The binder covered a largely helical face of a carrier domain-containing protein from Persicobacteraceae. Valines, isoleucines and a phenylalanine formed a hydrophobic patch there, bordered by serines, acidic side chains and loops. Across it lay the two helices of a 67-residue minibinder.

Target sequence: MSPYYEKIKSILVGLKVAEDTIRPEADLINDLGLSSVDVVDLIFSIEAAYDLKIPEEEIHNLLTIKDLEAYIKNNVSLYHREH

Starting binder: SDTRRKRFRIARILHLVRRLAEEVEREGRAELNAEERYELYRELLRIVARYFGFDDAEAEALRRRRQ

Computed backbone of the complex, before any changes:
């Protein structure tokens, strides 16, 4: 129930993902009915919301909604410390 | 394997859209704020999805969802 999870959920609802399929363990690639383009749109939405740039190589490590949430949390904290 | 190919495709789309956006910003001599840059990314993503070599079934599904 973190603010990062709630933001991801909000974006996914905007992409027409059925709300009852949205859970931390859901596979970003296969469990949400998203096309590859939808997943890229999700990534861009996250980047805009948090002023992040997710490296292309991280795509292979972001398997679930929980993984994406953890990435955001770790990288937003890093930005704050570096300012 | 399907999952790995989809992840690779996602990374390739992401890279292409970012490169195109950089070019548009440079040629337009515009410094975009985050919201403006996001809107540019979405527009370019729509273009890329139509014209740049994606799985026909996935591209067709995208066209139906996004008009």
């Amino acid at each position: 129930m973190s603010p990062y999870y709630e933001k991801i959920k909000s974006i996914l609802v905007g992409l027409k993902v059925a709300e009852d399929t949205i859970r931390p363990e859901a596979d970003l690639i296969n469990d949400l009915g998203l096309s590859s383009v939808d997943v890229v749109d999700l990534i861009f939405s996250i980047e805009a919301a948090y002023d992040l740039k997710i490296p292309e190589e991280e795509i292979h490590n972001l398997l679930t909604i929980k993984d994406l949430e953890a990435y955001i949390k770790n990288n937003v904290s890093l930005y704050h410390r570096e300012h | 394997s399907d999952t790995r190919r989809k992840r690779f495709r996602i990374a390739r789309i992401l890279h292409l859209v970012r490169r195109l956006a950089e070019e548009v910003e440079r040629e337009g001599r515009a410094e975009l704020n985050a919201e403006e840059r996001y809107e540019l990314y979405r527009e370019l993503l729509r273009i890329v999805a139509r014209y740049f070599g994606f799985d026909d079934a996935e591209a067709e599904a995208l066209r139906r969802r996004r008009q």

All structures and binding outcomes here were computed predictions, not measurements. Each variant was built on the current lead, initially the starting binder, and compared with it.

## Variant 1: K6I+I10A

In the binder's first helix, K6 touched target I29 and S35 and hydrogen-bonded to the backbone of I29 and L34. I10 rested on target S36, V39, V40 and I59. With K6I+I10A, the binder was predicted to bind far worse, and the model could not place it reliably. Lost hydrogen bonds or reduced packing might have been responsible.

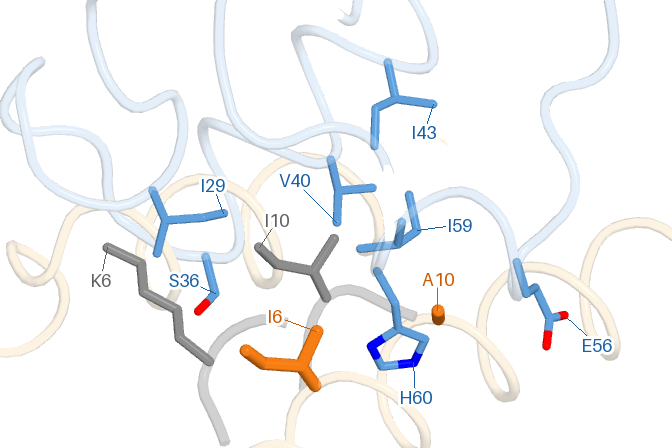
K6I+I10A overlaid on the lead's pose near target I29, S36, V40 and I59, with old side chains gray, new ones orange and target residues blue. These views use one predicted model apiece and draw its polar contacts as dashes; the description keeps to bonds found in a majority of the models.

## Variant 2: E58R+R66G

In the second helix, E58 touched target S35 and hydrogen-bonded to S36, while R66 formed a salt bridge with target D38. Replacing both left predicted binding about the same. Neither new residue held a steady contact, suggesting that the old interactions were dispensable. The lead stayed.

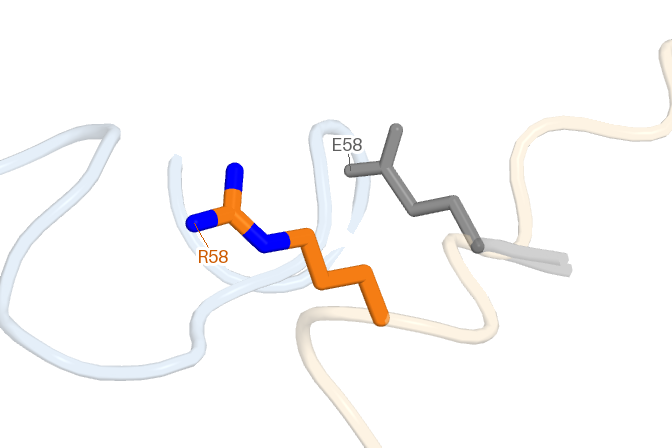
E58R, with the old binder overlaid on the new pose and no target residue close enough to draw.

## Variant 3: I10Q+R18V

I10 sat on the hydrophobic patch, and R18 paired with target E47 and bonded to the backbone of I54. These substitutions were expected to reduce affinity sharply. Q10 kept only target S36 and V39 as neighbors, and V18 had no lasting partner. A polar amide in a greasy site and a missing salt bridge were both plausible costs.

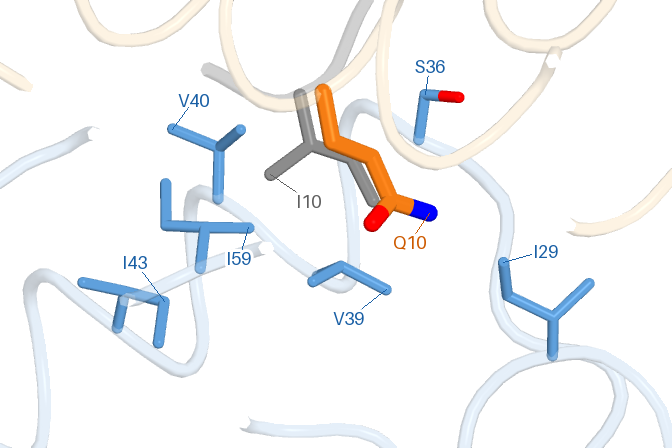
I10Q among target S36, V39, V40 and I59.

## Variant 4: R7Q+E58L

R7 lay against target I59 and H60, bonding to the I59 backbone, while E58 engaged target S35 and S36. By the model, this variant was far less likely to bind. No dependable pose emerged. Since E58 had been replaceable before, suspicion fell on losing R7, though leucine at 58 could have brought its own penalty.

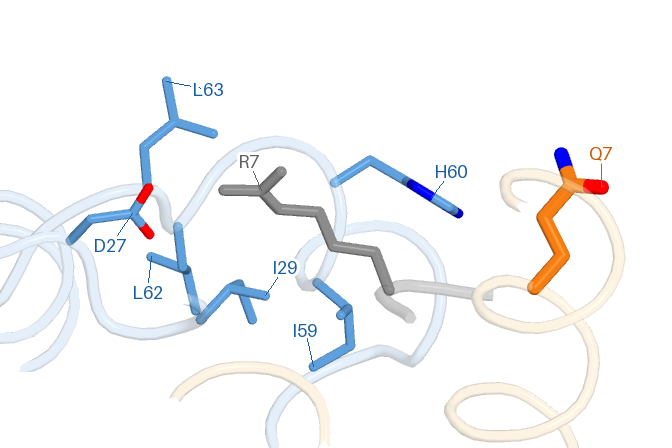
R7Q overlaid on the lead's pose near target D27, I59 and H60.

## Variant 5: L14Y+L45Y

L14 touched target I43, F44 and E56, and L45 covered target V37, V40 and D41. The double tyrosine variant was predicted to bind much worse. Y14 added hydrogen bonds to target E47 and the I54 backbone, but Y45 retained only V37. The larger, more polar rings probably fitted the patch poorly despite those new bonds.

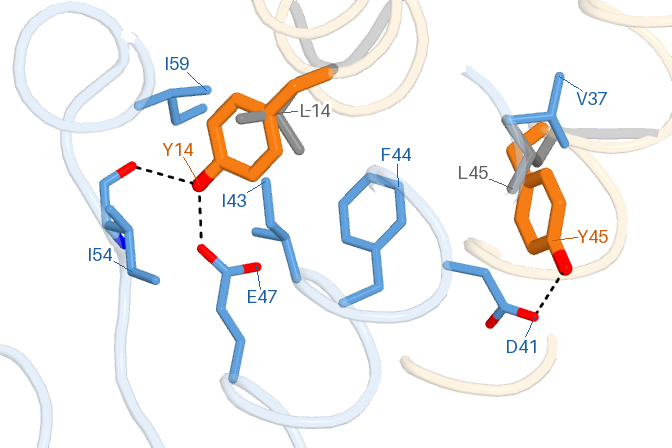
L14Y+L45Y with target V37, I43, F44, E47 and I54.

## Variant 6: L14I+Y41W

Binder L14 and Y41 both leaned on target F44. Swapping them for isoleucine and tryptophan was expected to reduce affinity. I14 reached target V40, I43, F44 and I59, and W41 stayed on F44, but binder K6 lost its bonds to the target backbone. Altered shapes may have nudged the helix, although the contacts gave no clear explanation.

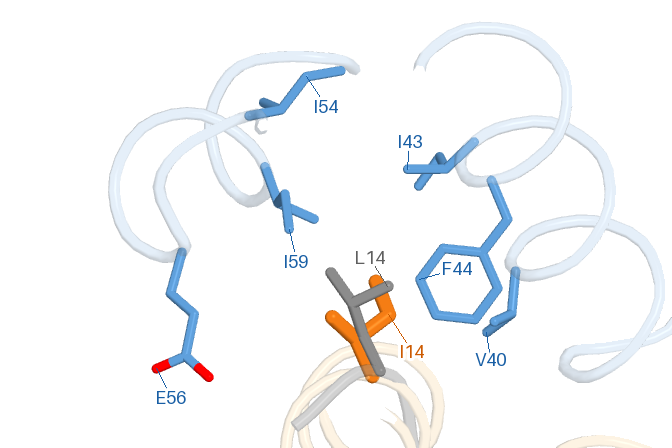
L14I beside target V40, I43, F44 and I59.

## Variant 7: R7Y+L62R

R7 contacted target I59 and H60, and binder L62 touched target V37. The variant was about as likely to bind, by the model, and was not kept. Y7 spread over target I29, I59, L62 and L63 and bonded to that L62's backbone, while R62 only grazed target G33. Tyrosine may have stood in for arginine by both packing and donating a hydrogen bond.

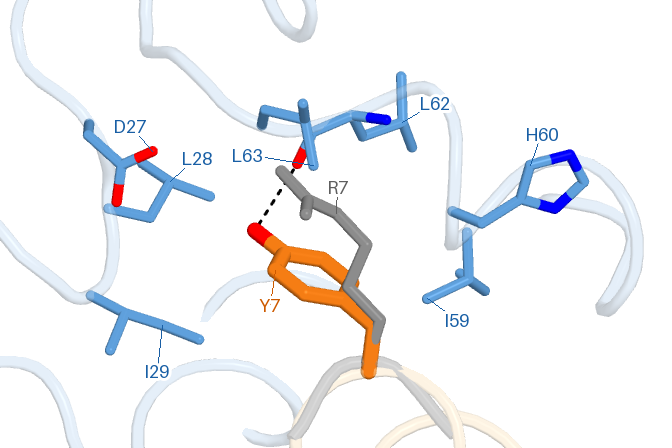
R7Y among target I29, I59, L62 and L63.

## Variant 8: I13M+E58N

I13 touched target V40, and E58 bonded to target S36. Predicted binding hardly moved with I13M+E58N, so the lead stood. M13 extended to target S36 and V37 as well, while N58 made no stable contact. Either the changes offset each other or neither mattered much.

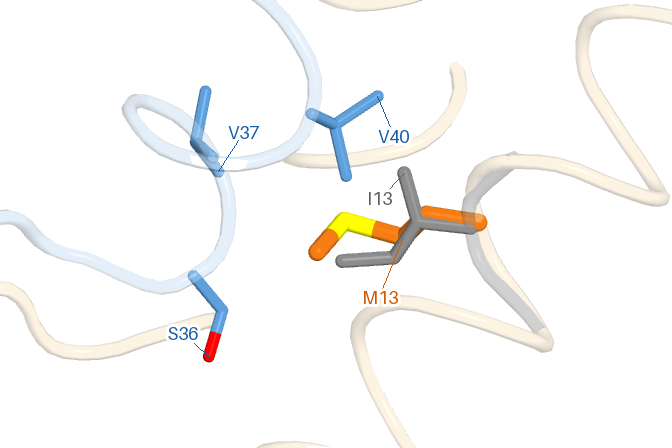
I13M next to target S36, V37 and V40.

## Variant 9: E58D+R65F

E58 sat on target S35 and S36, while R65 paired with target D38 and bonded to the L15 backbone. Little change in affinity was expected, and the variant was set aside. D58 still bonded to the target S36 backbone, and F65 merely brushed target D41. Like that of R66, the R65 salt bridge appeared optional.

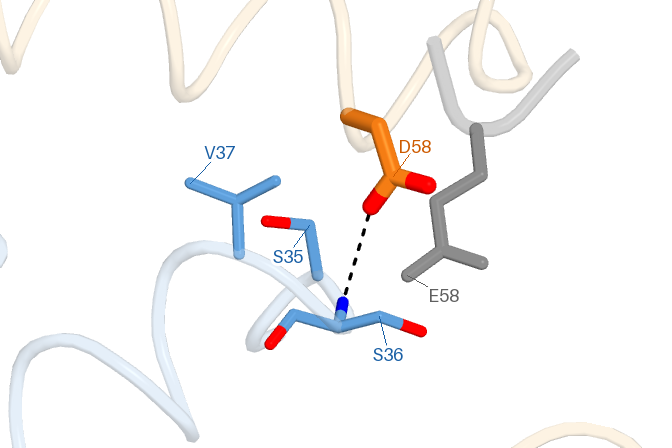
E58D near target S35, S36 and V37.

## Variant 10: A11G+Y38F

A11 lightly touched target E56 and I59. Y38 lay on target F44, S45 and A48 and hydrogen-bonded to D41 and S45. The variant was predicted to bind about as well as the current lead, which stayed. F38 preserved the packing without the bonds, suggesting that the hydroxyl added little, and G11 just skimmed target E56.

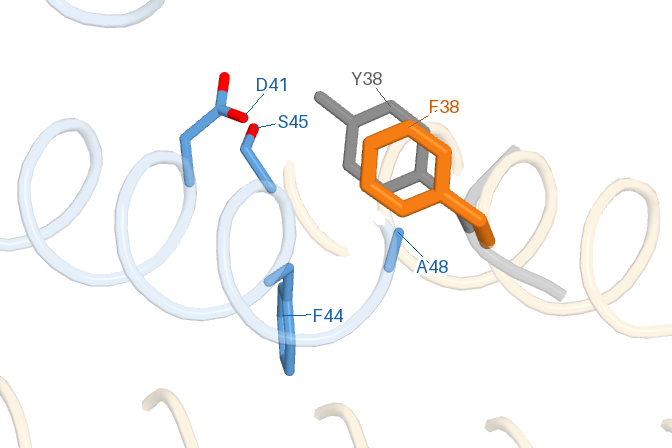
Y38F with target D41, F44, S45 and A48.

## Variant 11: Y38E+E58F

Y38 covered target F44, S45 and A48, and E58 met target S35 and S36. This pair made binding far less likely, by the model, leaving no trustworthy pose. Glutamate may have been repelled by target D41, or phenylalanine may have suited the serines poorly.

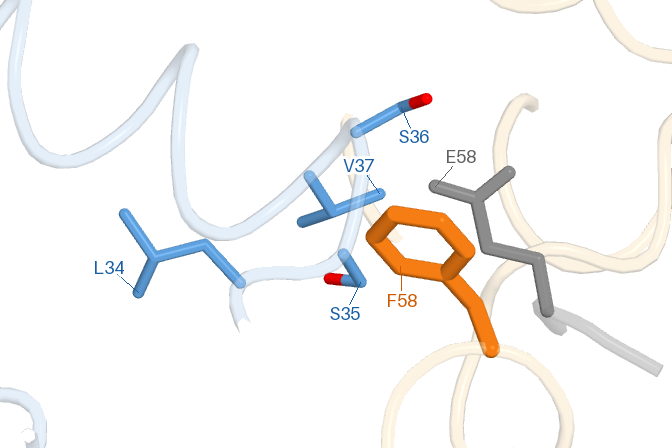
E58F overlaid on the lead's pose near target L34, S35, S36 and V37.

## Variant 12: I10A+Y41R

I10 contacted target S36, V39, V40 and I59, and Y41 rested on target F44. The variant was predicted to bind better and became the current lead. A10 gave up target V40, which binder L14 picked up, and R41 stayed against F44.

A smaller residue at 10 may have let the helix settle, and arginine may have suited the acidic surroundings, but neither was tested alone. The result also pointed to K6I as the likelier problem in variant 1.

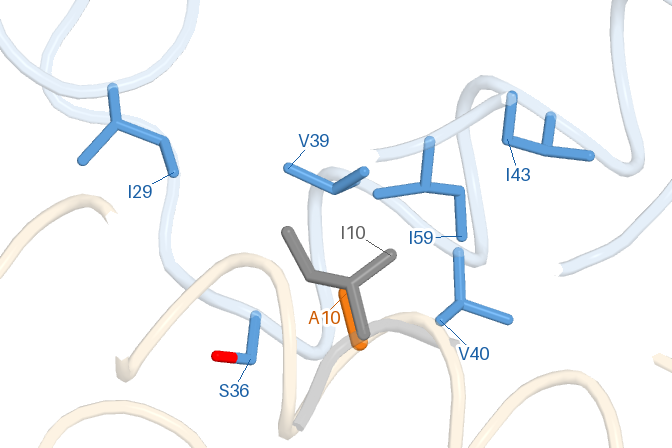
I10A among target S36, V39, V40 and I59.

## Variant 13: R7V+A11R

In the new lead, R7 formed a salt bridge with target D27 and touched I59, H60 and L63, while A11 sat against target E56. A large drop in affinity was expected from R7V+A11R, and the binder's placement became uncertain. Valine could not supply the salt bridge, and arginine may have crowded position 11.

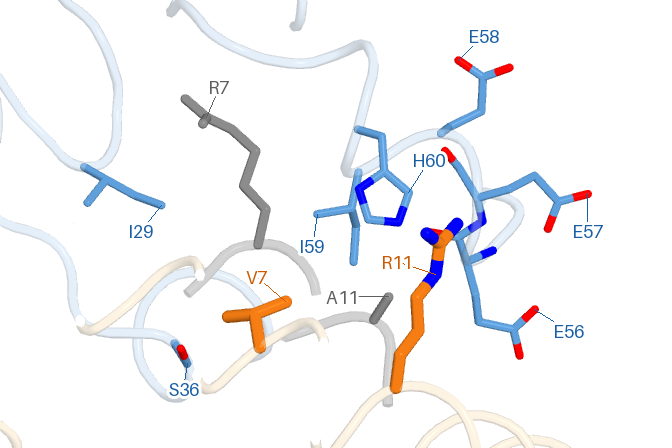
R7V+A11R overlaid on the lead's pose near target E56, I59 and H60.

## Variant 14: L45Q+R65I

L45 covered target V37, V40 and D41, and R65 paired with target D38. The model rated this variant much less likely to bind. Q45 touched target V37, V40 and F44 and bonded to the V37 backbone, while I65 disengaged. Because R65 had seemed expendable, a polar group against the valines was the likelier cost.

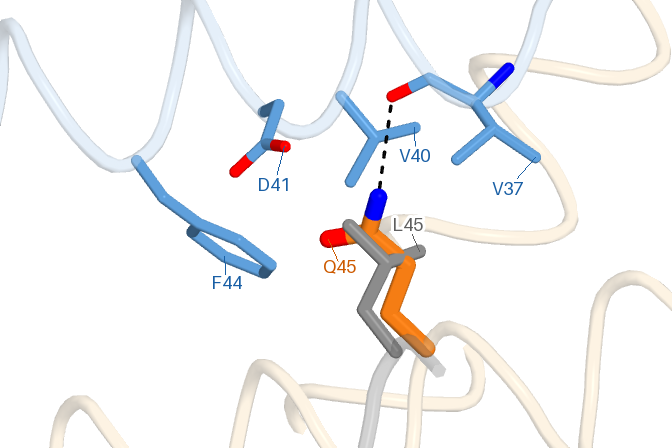
L45Q facing target V37, V40, D41 and F44.

## Variant 15: R42Q+L45H

R42 formed a salt bridge with target D41, beside L45 on the target's valines. Binding was predicted to be far worse after these substitutions. H45 kept leucine's neighbors, added target F44 and bonded to D41, while Q42 made only glancing contact. That bond apparently could not repay the loss of a salt bridge and a fully nonpolar side chain.

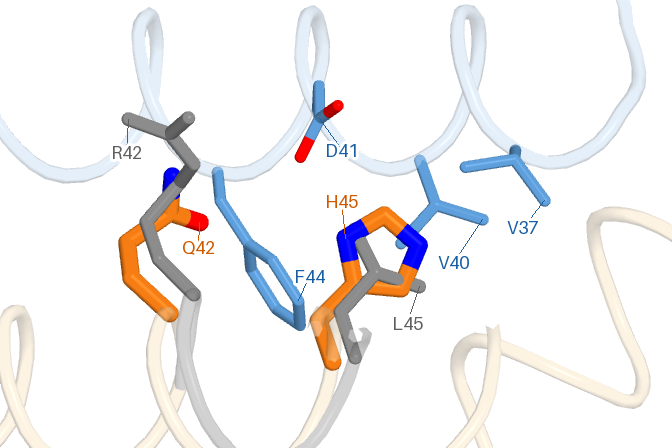
R42Q+L45H with target V37, V40, D41 and F44.

## Variant 16: K6I+V17I

K6 touched target I29 and bonded through its own backbone to target S36, while V17 met target F44. The pair was expected to reduce affinity greatly, and no reliable complex was found. This echoed variant 1 and suggested that isoleucine suited position 6 poorly, though V17I could have contributed.

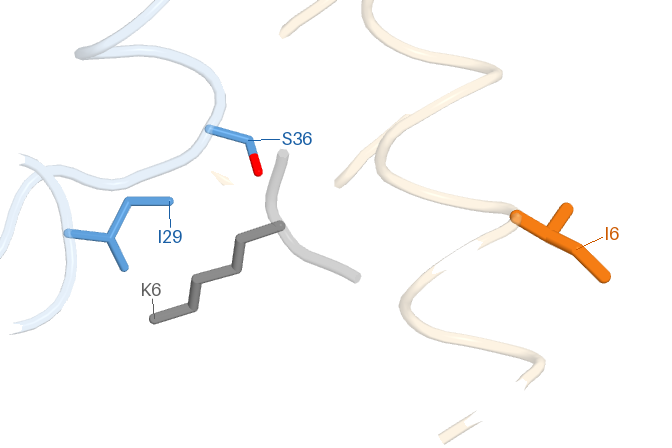
K6I overlaid on the lead's pose near target I29 and S36.

## Variant 17: R7F+R18A

R7 paired with target D27, and R18 with target E47 and E56. Without these arginines, the binder was far less likely to bind, by the model, and had no well-defined position. Removing charge pairs at both ends of the first helix's contact surface probably loosened it.

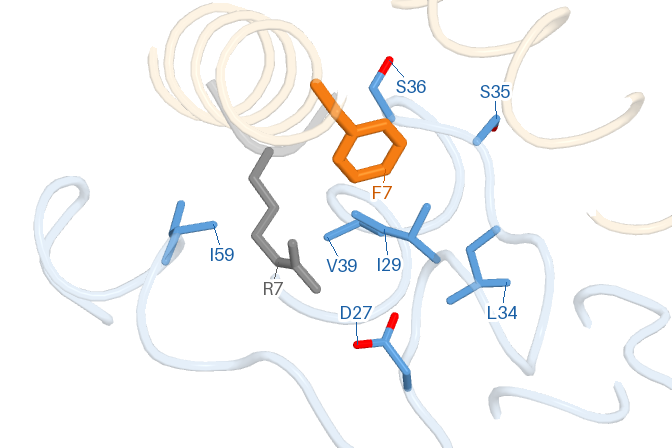
R7F with target D27, I29, S36 and I59.

## Variant 18: Y38L+D55Y

Y38 lay on target F44, S45 and A48 and bonded to S45, whereas binder D55 had no regular partner. Y38L+D55Y was expected to enhance affinity and became the current lead. L38 kept target F44 and A48, binder R42 gained a bond to target S45, and binder D56 met target S35. Leucine may have preserved the useful packing while making room for R42. Y55 held no steady contact, but an indirect contribution remained possible.

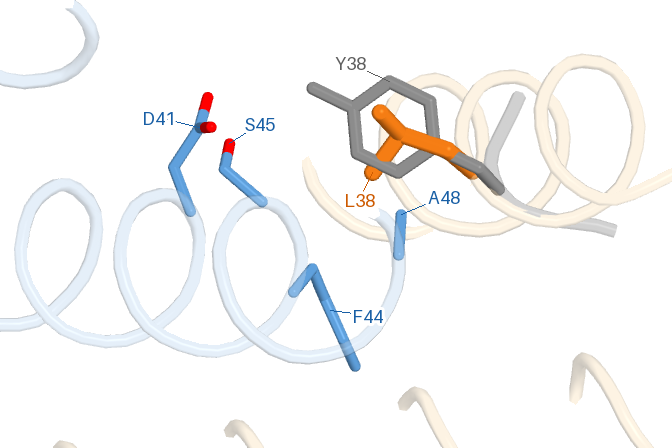
Y38L beside target D41, F44, S45 and A48.

## What this target wants

The best design carried I10A+Y38L+Y41R+D55Y. It had a confidently modelled interface and was predicted to bind far better than the starting binder.

Final binder: SDTRRKRFRAARILHLVRRLAEEVEREGRAELNAEERLELRRELLRIVARYFGFYDAEAEALRRRRQ

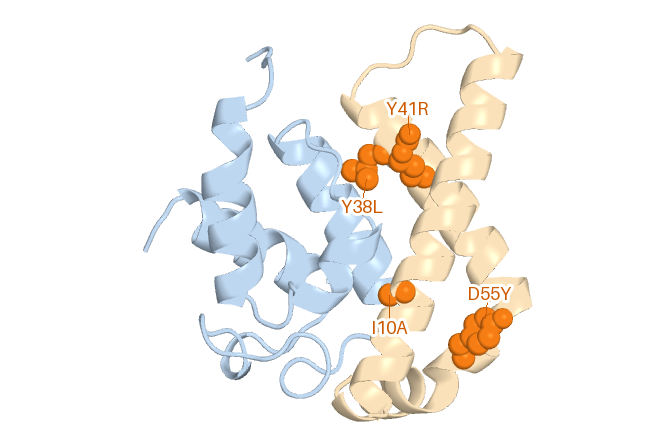
The final complex, with the target pale blue, the binder pale orange and side chains that differ from the start as orange spheres.

The predictions favored a compact nonpolar center, although paired substitutions left each position's role an inference. Binder L14 and L45 covered target V37, V40, I43 and F44, supported by binder I13 and V17. Alanine at 10 did well alongside arginine at 41, and position 38 accepted leucine or an aromatic ring.

Around that center, they favored binder arginines facing target acids: R7 at D27, R18 at E47 and E56, and R42 at D41. Tyrosine was tolerated at 7, and binder positions 58, 62, 65 and 66 could give up their original contacts.

The predictions argued against isoleucine at 6, glutamine at 10, replacing L14, bulky or polar residues at 45, glutamate at 38 and hydrophobic residues at 58. They also disfavored short or purely nonpolar side chains at 7 and 18. New hydrogen bonds did not rescue variants that gave up the central leucines.